Side-chain swaps in a minibinder for MraZ

The starting design was an 80-residue minibinder, modelled with its first and third helices against a largely strand-built face of the transcriptional regulator MraZ from an Armatimonadota bacterium. All structures and binding outcomes here were computed, not measured.

Target sequence: MLAGCFIHSVDEKCRISLPARLRRILPEAFVLTKGPDGCLWALADDAWNSIIDRPDLSPEIERFLVASAHECAPGDKGRFLIPDALRRHADIRPGDEVAIVGLRNRVEIWSVSRWQEAASRVSVEDIRRSLPELYPAATRQA

Starting binder: NIYDVKVEAYSDPELGELADEIEEEVEKNGGVVDDEIRDVARRLVEKLFEKGKYVQAENFVSKLGDPELEEELEKLKAQQ

Modelled complex:
Amino acid sequence: MLAGCFIHSVDEKCRISLPARLRRILPEAFVLTKGPDGCLWALADDAWNSIIDRPDLSPEIERFLVASAHECAPGDKGRFLIPDALRRHADIRPGDEVAIVGLRNRVEIWSVSRWQEAASRVSVEDIRRSLPELYPAATRQA
Amino acid sequence: NIYDVKVEAYSDPELGELADEIEEEVEKNGGVVDDEIRDVARRLVEKLFEKGKYVQAENFVSKLGDPELEEELEKLKAQQ
Repeated sequence: MLAGCFIHSVDEKCRISLPARLRRILPEAFVLTKGPDGCLWALADDAWNSIIDRPDLSPEIERFLVASAHECAPGDKGRFLIPDALRRHADIRPGDEVAIVGLRNRVEIWSVSRWQEAASRVSVEDIRRSLPELYPAATRQA
Repeated sequence: NIYDVKVEAYSDPELGELADEIEEEVEKNGGVVDDEIRDVARRLVEKLFEKGKYVQAENFVSKLGDPELEEELEKLKAQQ
């Protein structure tokens, strides 16, 4: 079983449930903040601290992440509220479909349209360049 | 417990929770979508379409890989 992508919908109050399978990445409490490309990042405390404690973190990026950061403590069903500032950053409206994406050390939340656009930017050539070990024999290029 | 659900009353977060539970039930069933699972899944897909959650419905059906549900999805798409 892989982290994968889950398509959920937010309700009228912009509440959403975190998939049970992703709760292994996100414990009982986590930080929700702005991510790049207009997504949201959900981070366990250790992942959050890893980012904000980086010695090369510019003050501009620190303000971007910290000013809208919100600590979430979802209930036993994993439901949490997306605060207004974060909802506006991600262009998520009541009733919208969202992509919930589990990565190695974080969860990302995207409007579906932004997720589809972001996924479409990755080419086969990008994959070959980044993961040459998966293509040890000559592979015909697309 | 998914077999006794009343999908009509489900909120948007609950529809997502039900989808995830159905996916887990298929895993417990060795990857097989049996008739009882398919019945609940069909009701969920129909409700998602009623509410305009087309991408959510497509994602859910594709994860199950059941030909009957894929056929149902295509019929629903053709009706809109």

Helix 1 ran past the target's Asp11, Ser17, Arg79 and Arg21, while helix 3 and the preceding loop met its Cys5 to Ser9 strand, Glu97 and Val112. Each step swapped binder residues in the reference, the best design so far, initially the starting one.

The first step changed aspartate 12 to phenylalanine, asparagine 59 to methionine and lysine 63 to tryptophan. The old residues had met, respectively, the target's Ser9 and Asp11, its Ile7, and its Cys5 backbone. Introduced into the reference, the swaps produced a large predicted loss in binding. No reliable pose emerged, perhaps because greasy bulk suited this partly polar surface poorly.

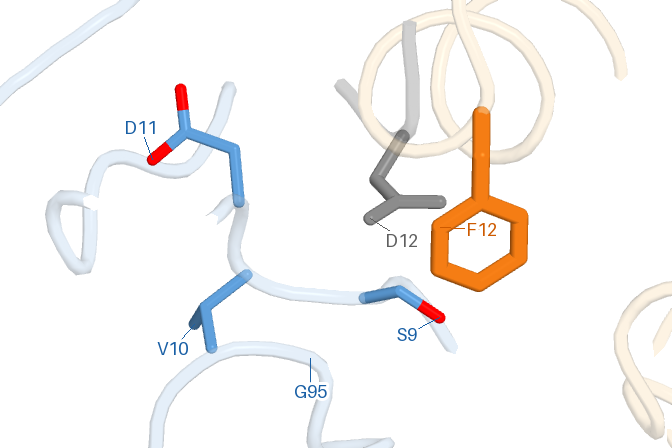
Aspartate 12 to phenylalanine, overlaid on the reference pose near target Ser9 and Asp11, with the old side chain gray, the new one orange and target residues blue. Dashes in these pictures mark polar contacts in a single prediction; only those that persist from model to model count as bonds in the text.

Next came glutamate 23 to aspartate, glutamate 27 to isoleucine and glutamine 56 to aspartate. Binder Glu23 had grazed the target, Glu27 had paired with target Arg21, and Gln56 had hydrogen-bonded to target Ile7, Ser9 and Glu97. The model suggested much weaker binding and gave no dependable placement. Isoleucine could not form a salt bridge, and the shorter, charged Asp56 may have been repelled by target Glu97.

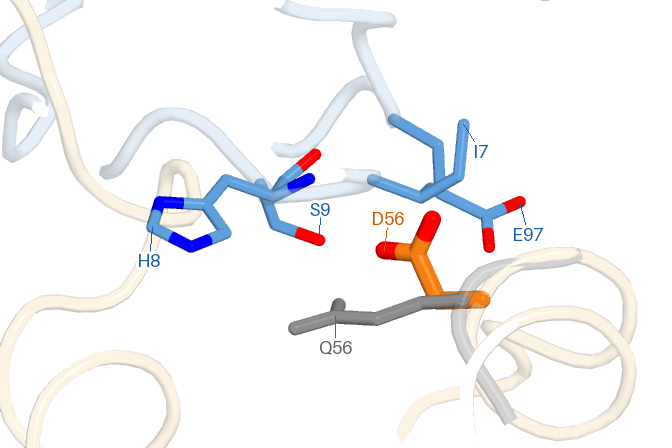
Glutamine 56 to aspartate, overlaid on the reference pose beside target Ile7, Ser9 and Glu97.

Step three changed glycine 52 to histidine, at a loop position brushing target Glu97, and the well-connected glutamine 56 to tyrosine. Per the model, affinity probably fell sharply. The complex was too uncertain to inspect, but either ring might have crowded the junction of loop and helix.

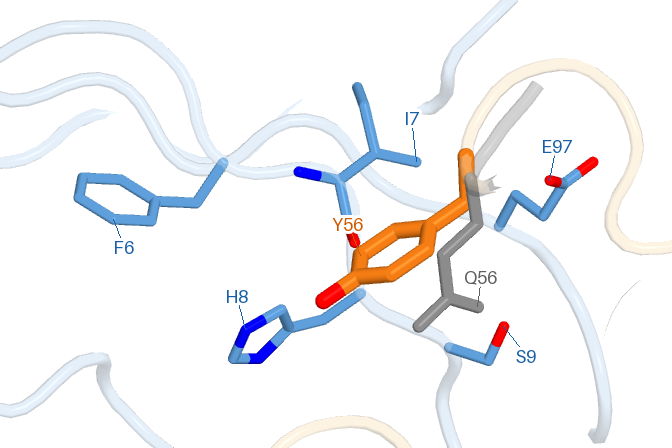
Glutamine 56 to tyrosine, overlaid on the reference pose near target Ile7, His8 and Ser9.

Step four changed aspartate 20 to proline and glutamate 24 to alanine. The aspartate had bonded to target His8 and rested against Phe6 and Pro19; the glutamate had skimmed target Ala20 and Arg21. The pair brought a large predicted loss, without a credible pose. Proline lacks a backbone amide hydrogen and may have disrupted helix 1.

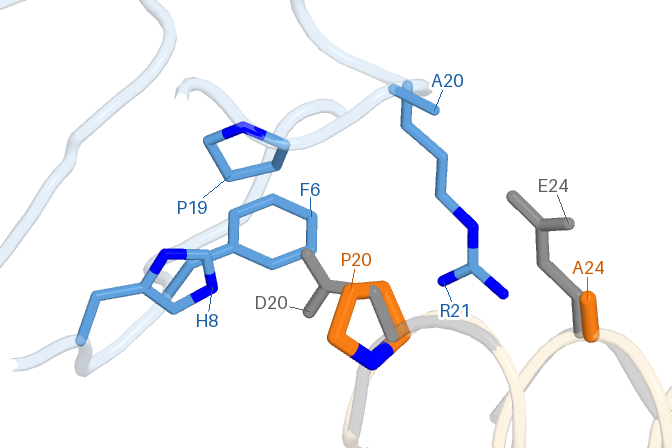
Aspartate 20 to proline and glutamate 24 to alanine, overlaid on the reference pose near target His8, Pro19 and Arg21.

Step five combined lysine 6 to asparagine, away from the interface, glutamate 23 to methionine, at its fringe, and valine 55 to leucine. The valine had nestled against target Ile7, Glu97 and Val112. These swaps were expected to leave the binder holding less tightly. Met23 reached target Arg21, but Leu55 gave up target Ile7 without finding another partner. The binder's Asp20 and Tyr54 also lost hydrogen bonds, so the cost may have been spread across the interface.

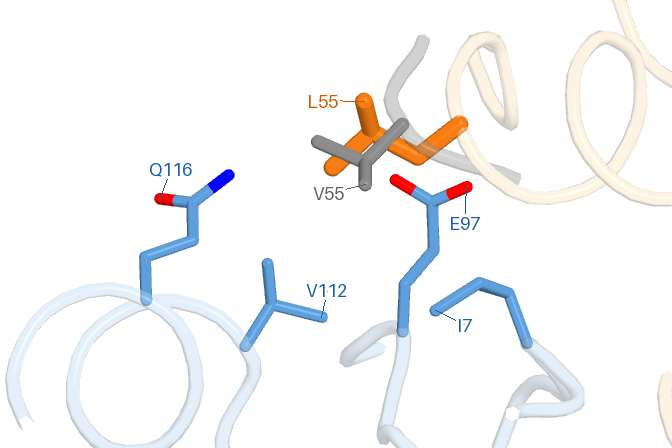
Valine 55 to leucine, with target Ile7, Glu97, Val112 and Gln116.

Step six changed aspartate 20 to glutamate, glutamate 27 to aspartate and glutamine 56 to glutamate, at positions facing target His8, Arg21 and Ser9, respectively. Modelled affinity dropped steeply, and no trustworthy pose remained. Similar-looking swaps can matter: the first two altered an acid's reach, while the third removed a side-chain hydrogen-bond donor and plausibly put negative charge near target Glu97.

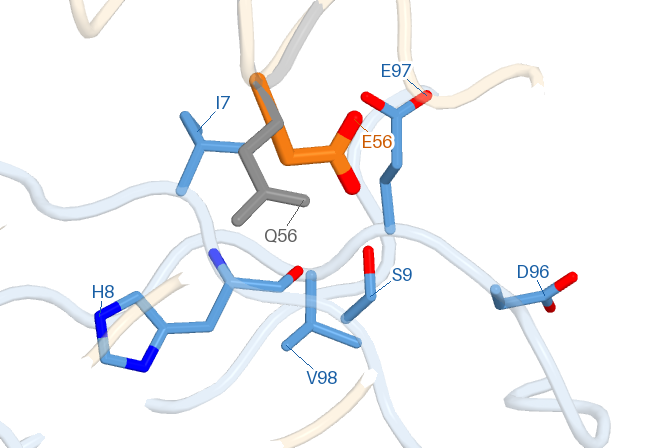
Glutamine 56 to glutamate, overlaid on the reference pose near target Ser9, Asp96 and Glu97.

Step seven changed glutamate 14 to valine and tyrosine 54 to leucine. The glutamate had formed a salt bridge with target Arg79, and the tyrosine a backbone bond with target Glu97. In the reference, these swaps produced a predicted loss in binding. Leu54 kept the backbone bond, whereas Val14 only grazed the arginine. The missing charge pair, or valine's poor fit to a helix, may have contributed.

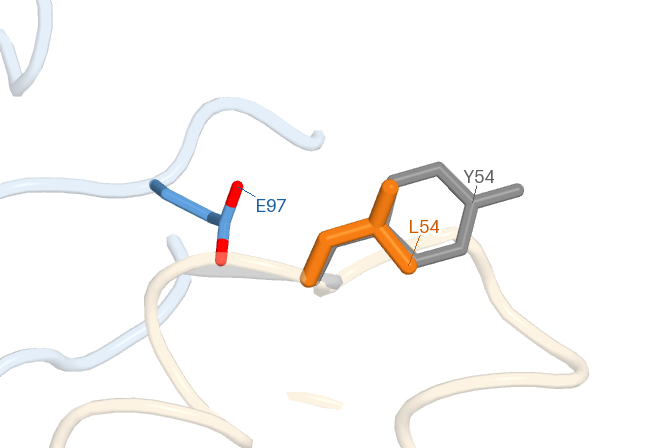
Tyrosine 54 to leucine, beside target Glu97.

Step eight revisited aspartate 12 to phenylalanine, beside target Ser9 and Asp11, adding glutamate 17 to glycine. The glutamate had touched target Ser17 and paired with Arg79. The prediction was for far looser binding. Both new residues made only glancing contact, and the binder's Pro13 and Tyr54 lost backbone bonds. Glycine erased the salt bridge and may also have loosened the helix.

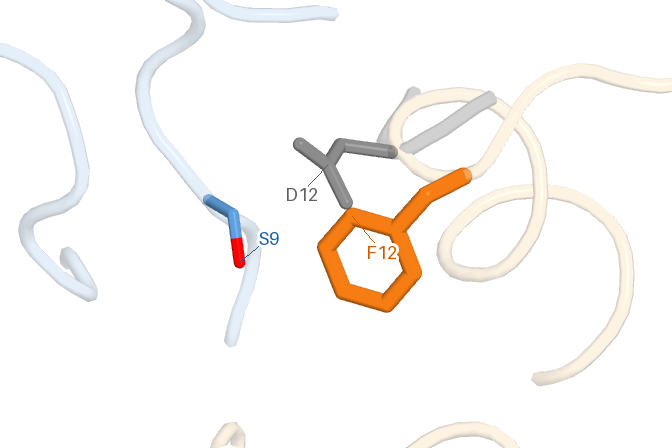
Aspartate 12 to phenylalanine near target Ser9, with the old binder overlaid on the new pose.

Step nine changed proline 13 to leucine and valine 55 to phenylalanine. The proline had touched target Asp11 and made a backbone bond to Ser17; the valine had lain among target Ile7, Glu97 and Val112. Per the model, the pair probably boosted affinity, and it became the reference. Leu13 spread across target Asp11, Arg15, Ile16 and Arg79, Phe55 exchanged target Ile7 for Gln116, and binder Glu17 gained a hydrogen bond to target Ser17. Fuller packing likely helped, though neither swap was tested alone. Binder Glu14 lost its salt bridge, suggesting that this pairing was dispensable.

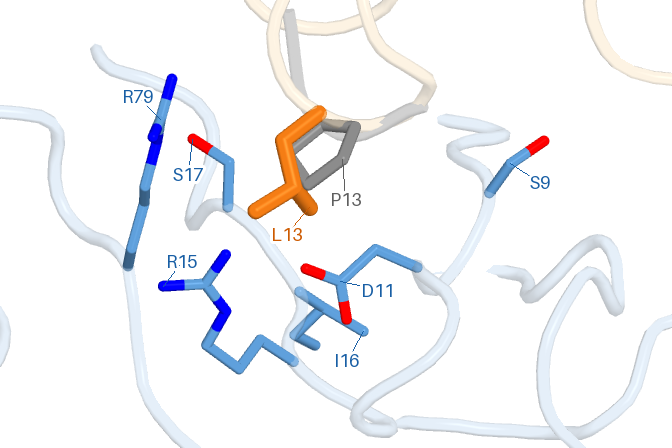
Proline 13 to leucine, with target Asp11, Arg15, Ile16 and Arg79.

Step ten changed alanine 9 to glutamate, tyrosine 10 to leucine and glycine 16 to asparagine. Only the glycine had touched the target, faintly, at His8. Together they produced a predicted gain, and all were carried into a new reference. Asn16 settled against target His8 and hydrogen-bonded to the Ser9 backbone. An amide filling the space left by glycine was the likeliest explanation, though the two loop swaps could have acted indirectly.

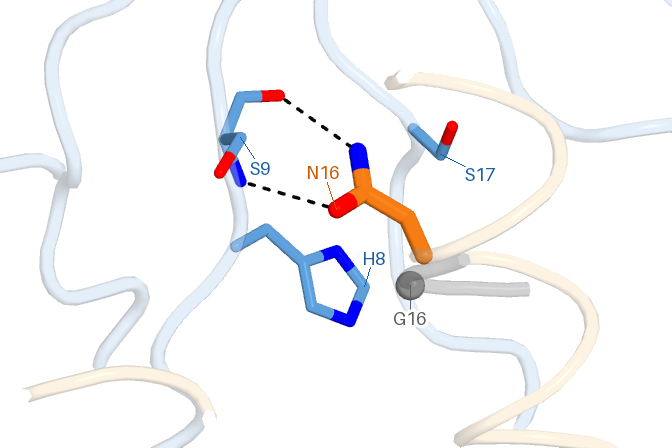
Glycine 16 to asparagine, with target His8, Ser9 and Ser17.

Step eleven changed tyrosine 54 to arginine and phenylalanine 55 to histidine. Both old residues had made backbone bonds to target Glu97, and the phenylalanine had also leaned on that residue and Val112. The binder was expected to hold about as tightly, so the reference stayed. These contacts survived, and His55 added a hydrogen bond to target Glu97. Backbone bonds can outlast side-chain changes, and histidine apparently stood in for the larger ring.

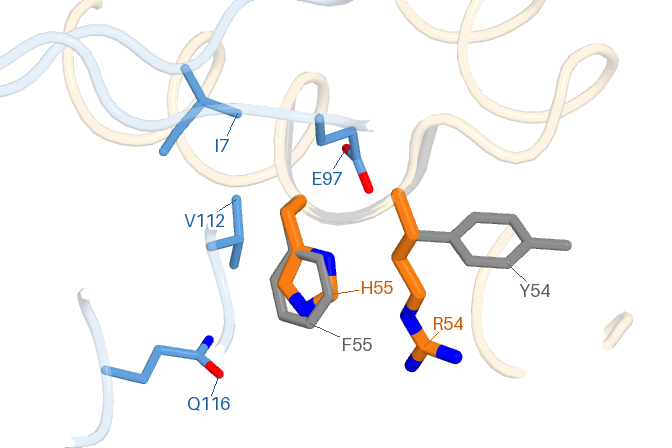
Phenylalanine 55 to histidine and tyrosine 54 to arginine, with target Glu97 and Val112.

Step twelve changed lysine 53 to isoleucine and asparagine 59 to aspartate. The lysine had lain along target Ser9 and Glu97 and bonded to the Gly95 backbone; the asparagine had by now bonded to the target's Cys5 and Ile7 backbone. Computed affinity fell heavily, with no convincing pose. Neither new side chain could donate a hydrogen bond, which may have undone both attachments.

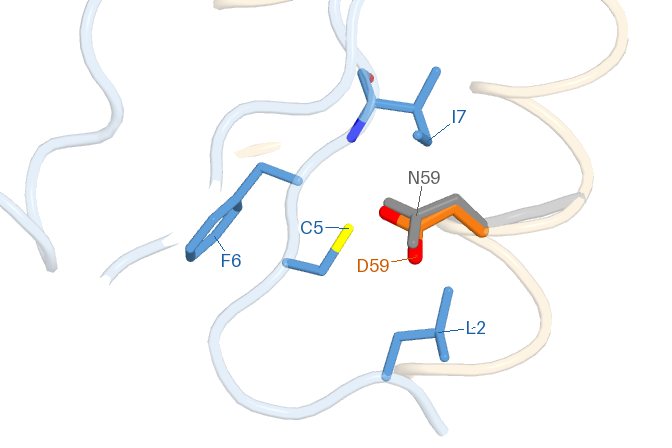
Asparagine 59 to aspartate, overlaid on the reference pose near target Cys5, Phe6 and Ile7.

Step thirteen changed aspartate 20 to asparagine and lysine 53 to arginine. The aspartate now touched target Pro19 and bonded to the Ala20 backbone, while the lysine reached target Gly95. The swaps produced a predicted loss in binding. Asn20 made only faint contacts, and Arg53 hydrogen-bonded to target Ser9 instead of Gly95. Keeping the positive charge apparently did not preserve the geometry.

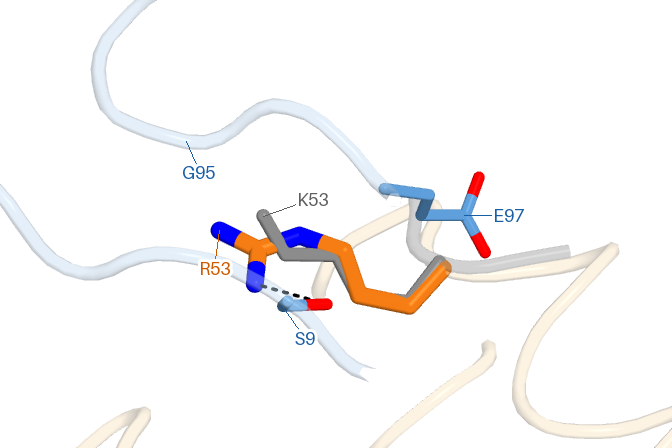
Lysine 53 to arginine, with target Ser9, Gly95 and Glu97.

Step fourteen changed lysine 53 to leucine, again at the target Gly95 contact, and leucine 64 to asparagine, off the interface. The model indicated looser binding. Leu53 still lay against target Ser9 and Glu97, but the Gly95 bond vanished, as did binder Gln56's bond to target Ser9. Packing alone seemed insufficient, although Asn64 might also have unsettled the binder's fold.

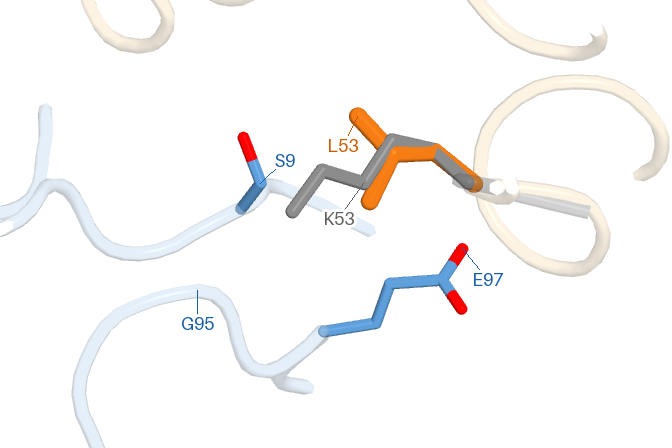
Lysine 53 to leucine, with target Ser9, Gly95 and Glu97.

Step fifteen changed glutamate 14 to tyrosine, lysine 53 to tyrosine and glutamine 56 to alanine. The glutamate had only skimmed target Arg79, while the others had bonded to target Gly95 and Ser9, respectively. Per the model, affinity probably dropped greatly. Both tyrosines packed against the target, but those bonds disappeared, along with binder Glu17's to target Ser17 and binder Asn59's to target Ile7. Aromatic contact seemingly could not replace that polar network.

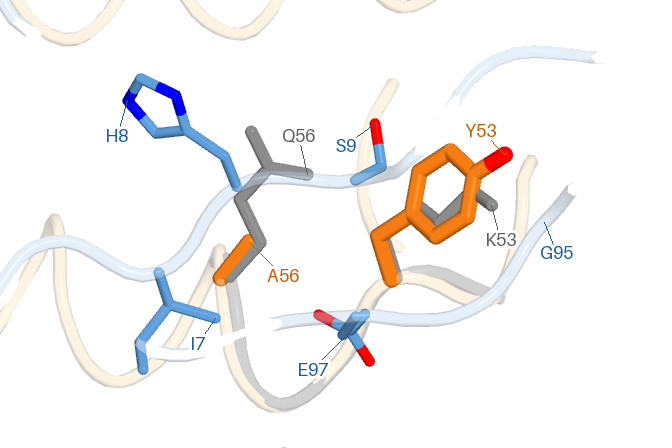
Glutamine 56 to alanine and lysine 53 to tyrosine, with target Ile7, Ser9, Gly95 and Glu97.

Step sixteen changed leucine 13 to serine and glutamate 17 to glutamine. The leucine had covered target Asp11, Arg15, Ile16 and Arg79, and the glutamate had engaged target Ser17, Lys77 and Arg79. Introduced into the reference, the pair caused a large predicted loss. Binder Ser13 scarcely reached target Arg79, and Gln17 had no lasting contact. Removing bulk and charge together probably released this part of helix 1.

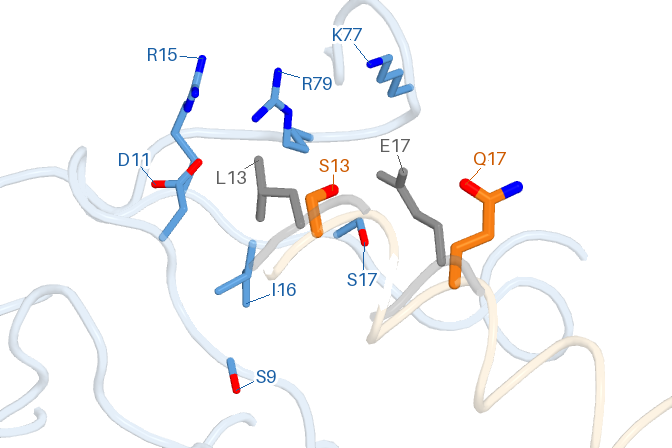
Leucine 13 to serine and glutamate 17 to glutamine, with target Arg15, Ser17, Lys77 and Arg79.

The best design was therefore the reference from step ten, carrying Glu9, Leu10, Leu13, Asn16 and Phe55. Its interface was confidently modelled, and its predicted binding far exceeded that of the start.

Final binder: NIYDVKVEELSDLELNELADEIEEEVEKNGGVVDDEIRDVARRLVEKLFEKGKYFQAENFVSKLGDPELEEELEKLKAQQ

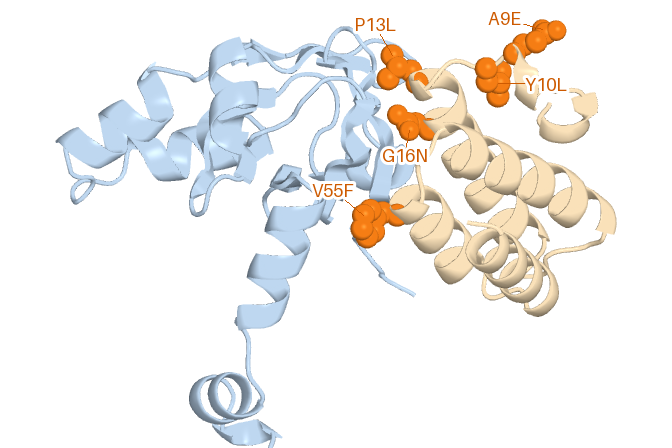
The final complex, target pale blue and binder pale orange, with side chains that differ from the start as orange spheres.

Because swaps always came in groups, the lessons for single positions remained inferences. On the binder's helix 1, the predictions favored leucine at 13 against target Arg15 and Ile16, asparagine at 16 reaching the target's Ser9 backbone, and glutamate at 17 paired with target Arg79. They also supported keeping binder Asp20 near target Ala20 and binder Glu27 opposite target Arg21.

Around helix 3, they favored Lys53 for the target's Gly95 backbone, and the neutral amides Gln56 and Asn59 along the target's Cys5 to Ser9 strand. Position 55 suited a ring, phenylalanine or histidine, against target Glu97 and Val112, while position 54 appeared to bind mainly through its backbone. The predictions argued against acids at 56 or 59, proline or glycine in the middle of helix 1, and trading well-placed hydrogen-bond donors for hydrophobic bulk.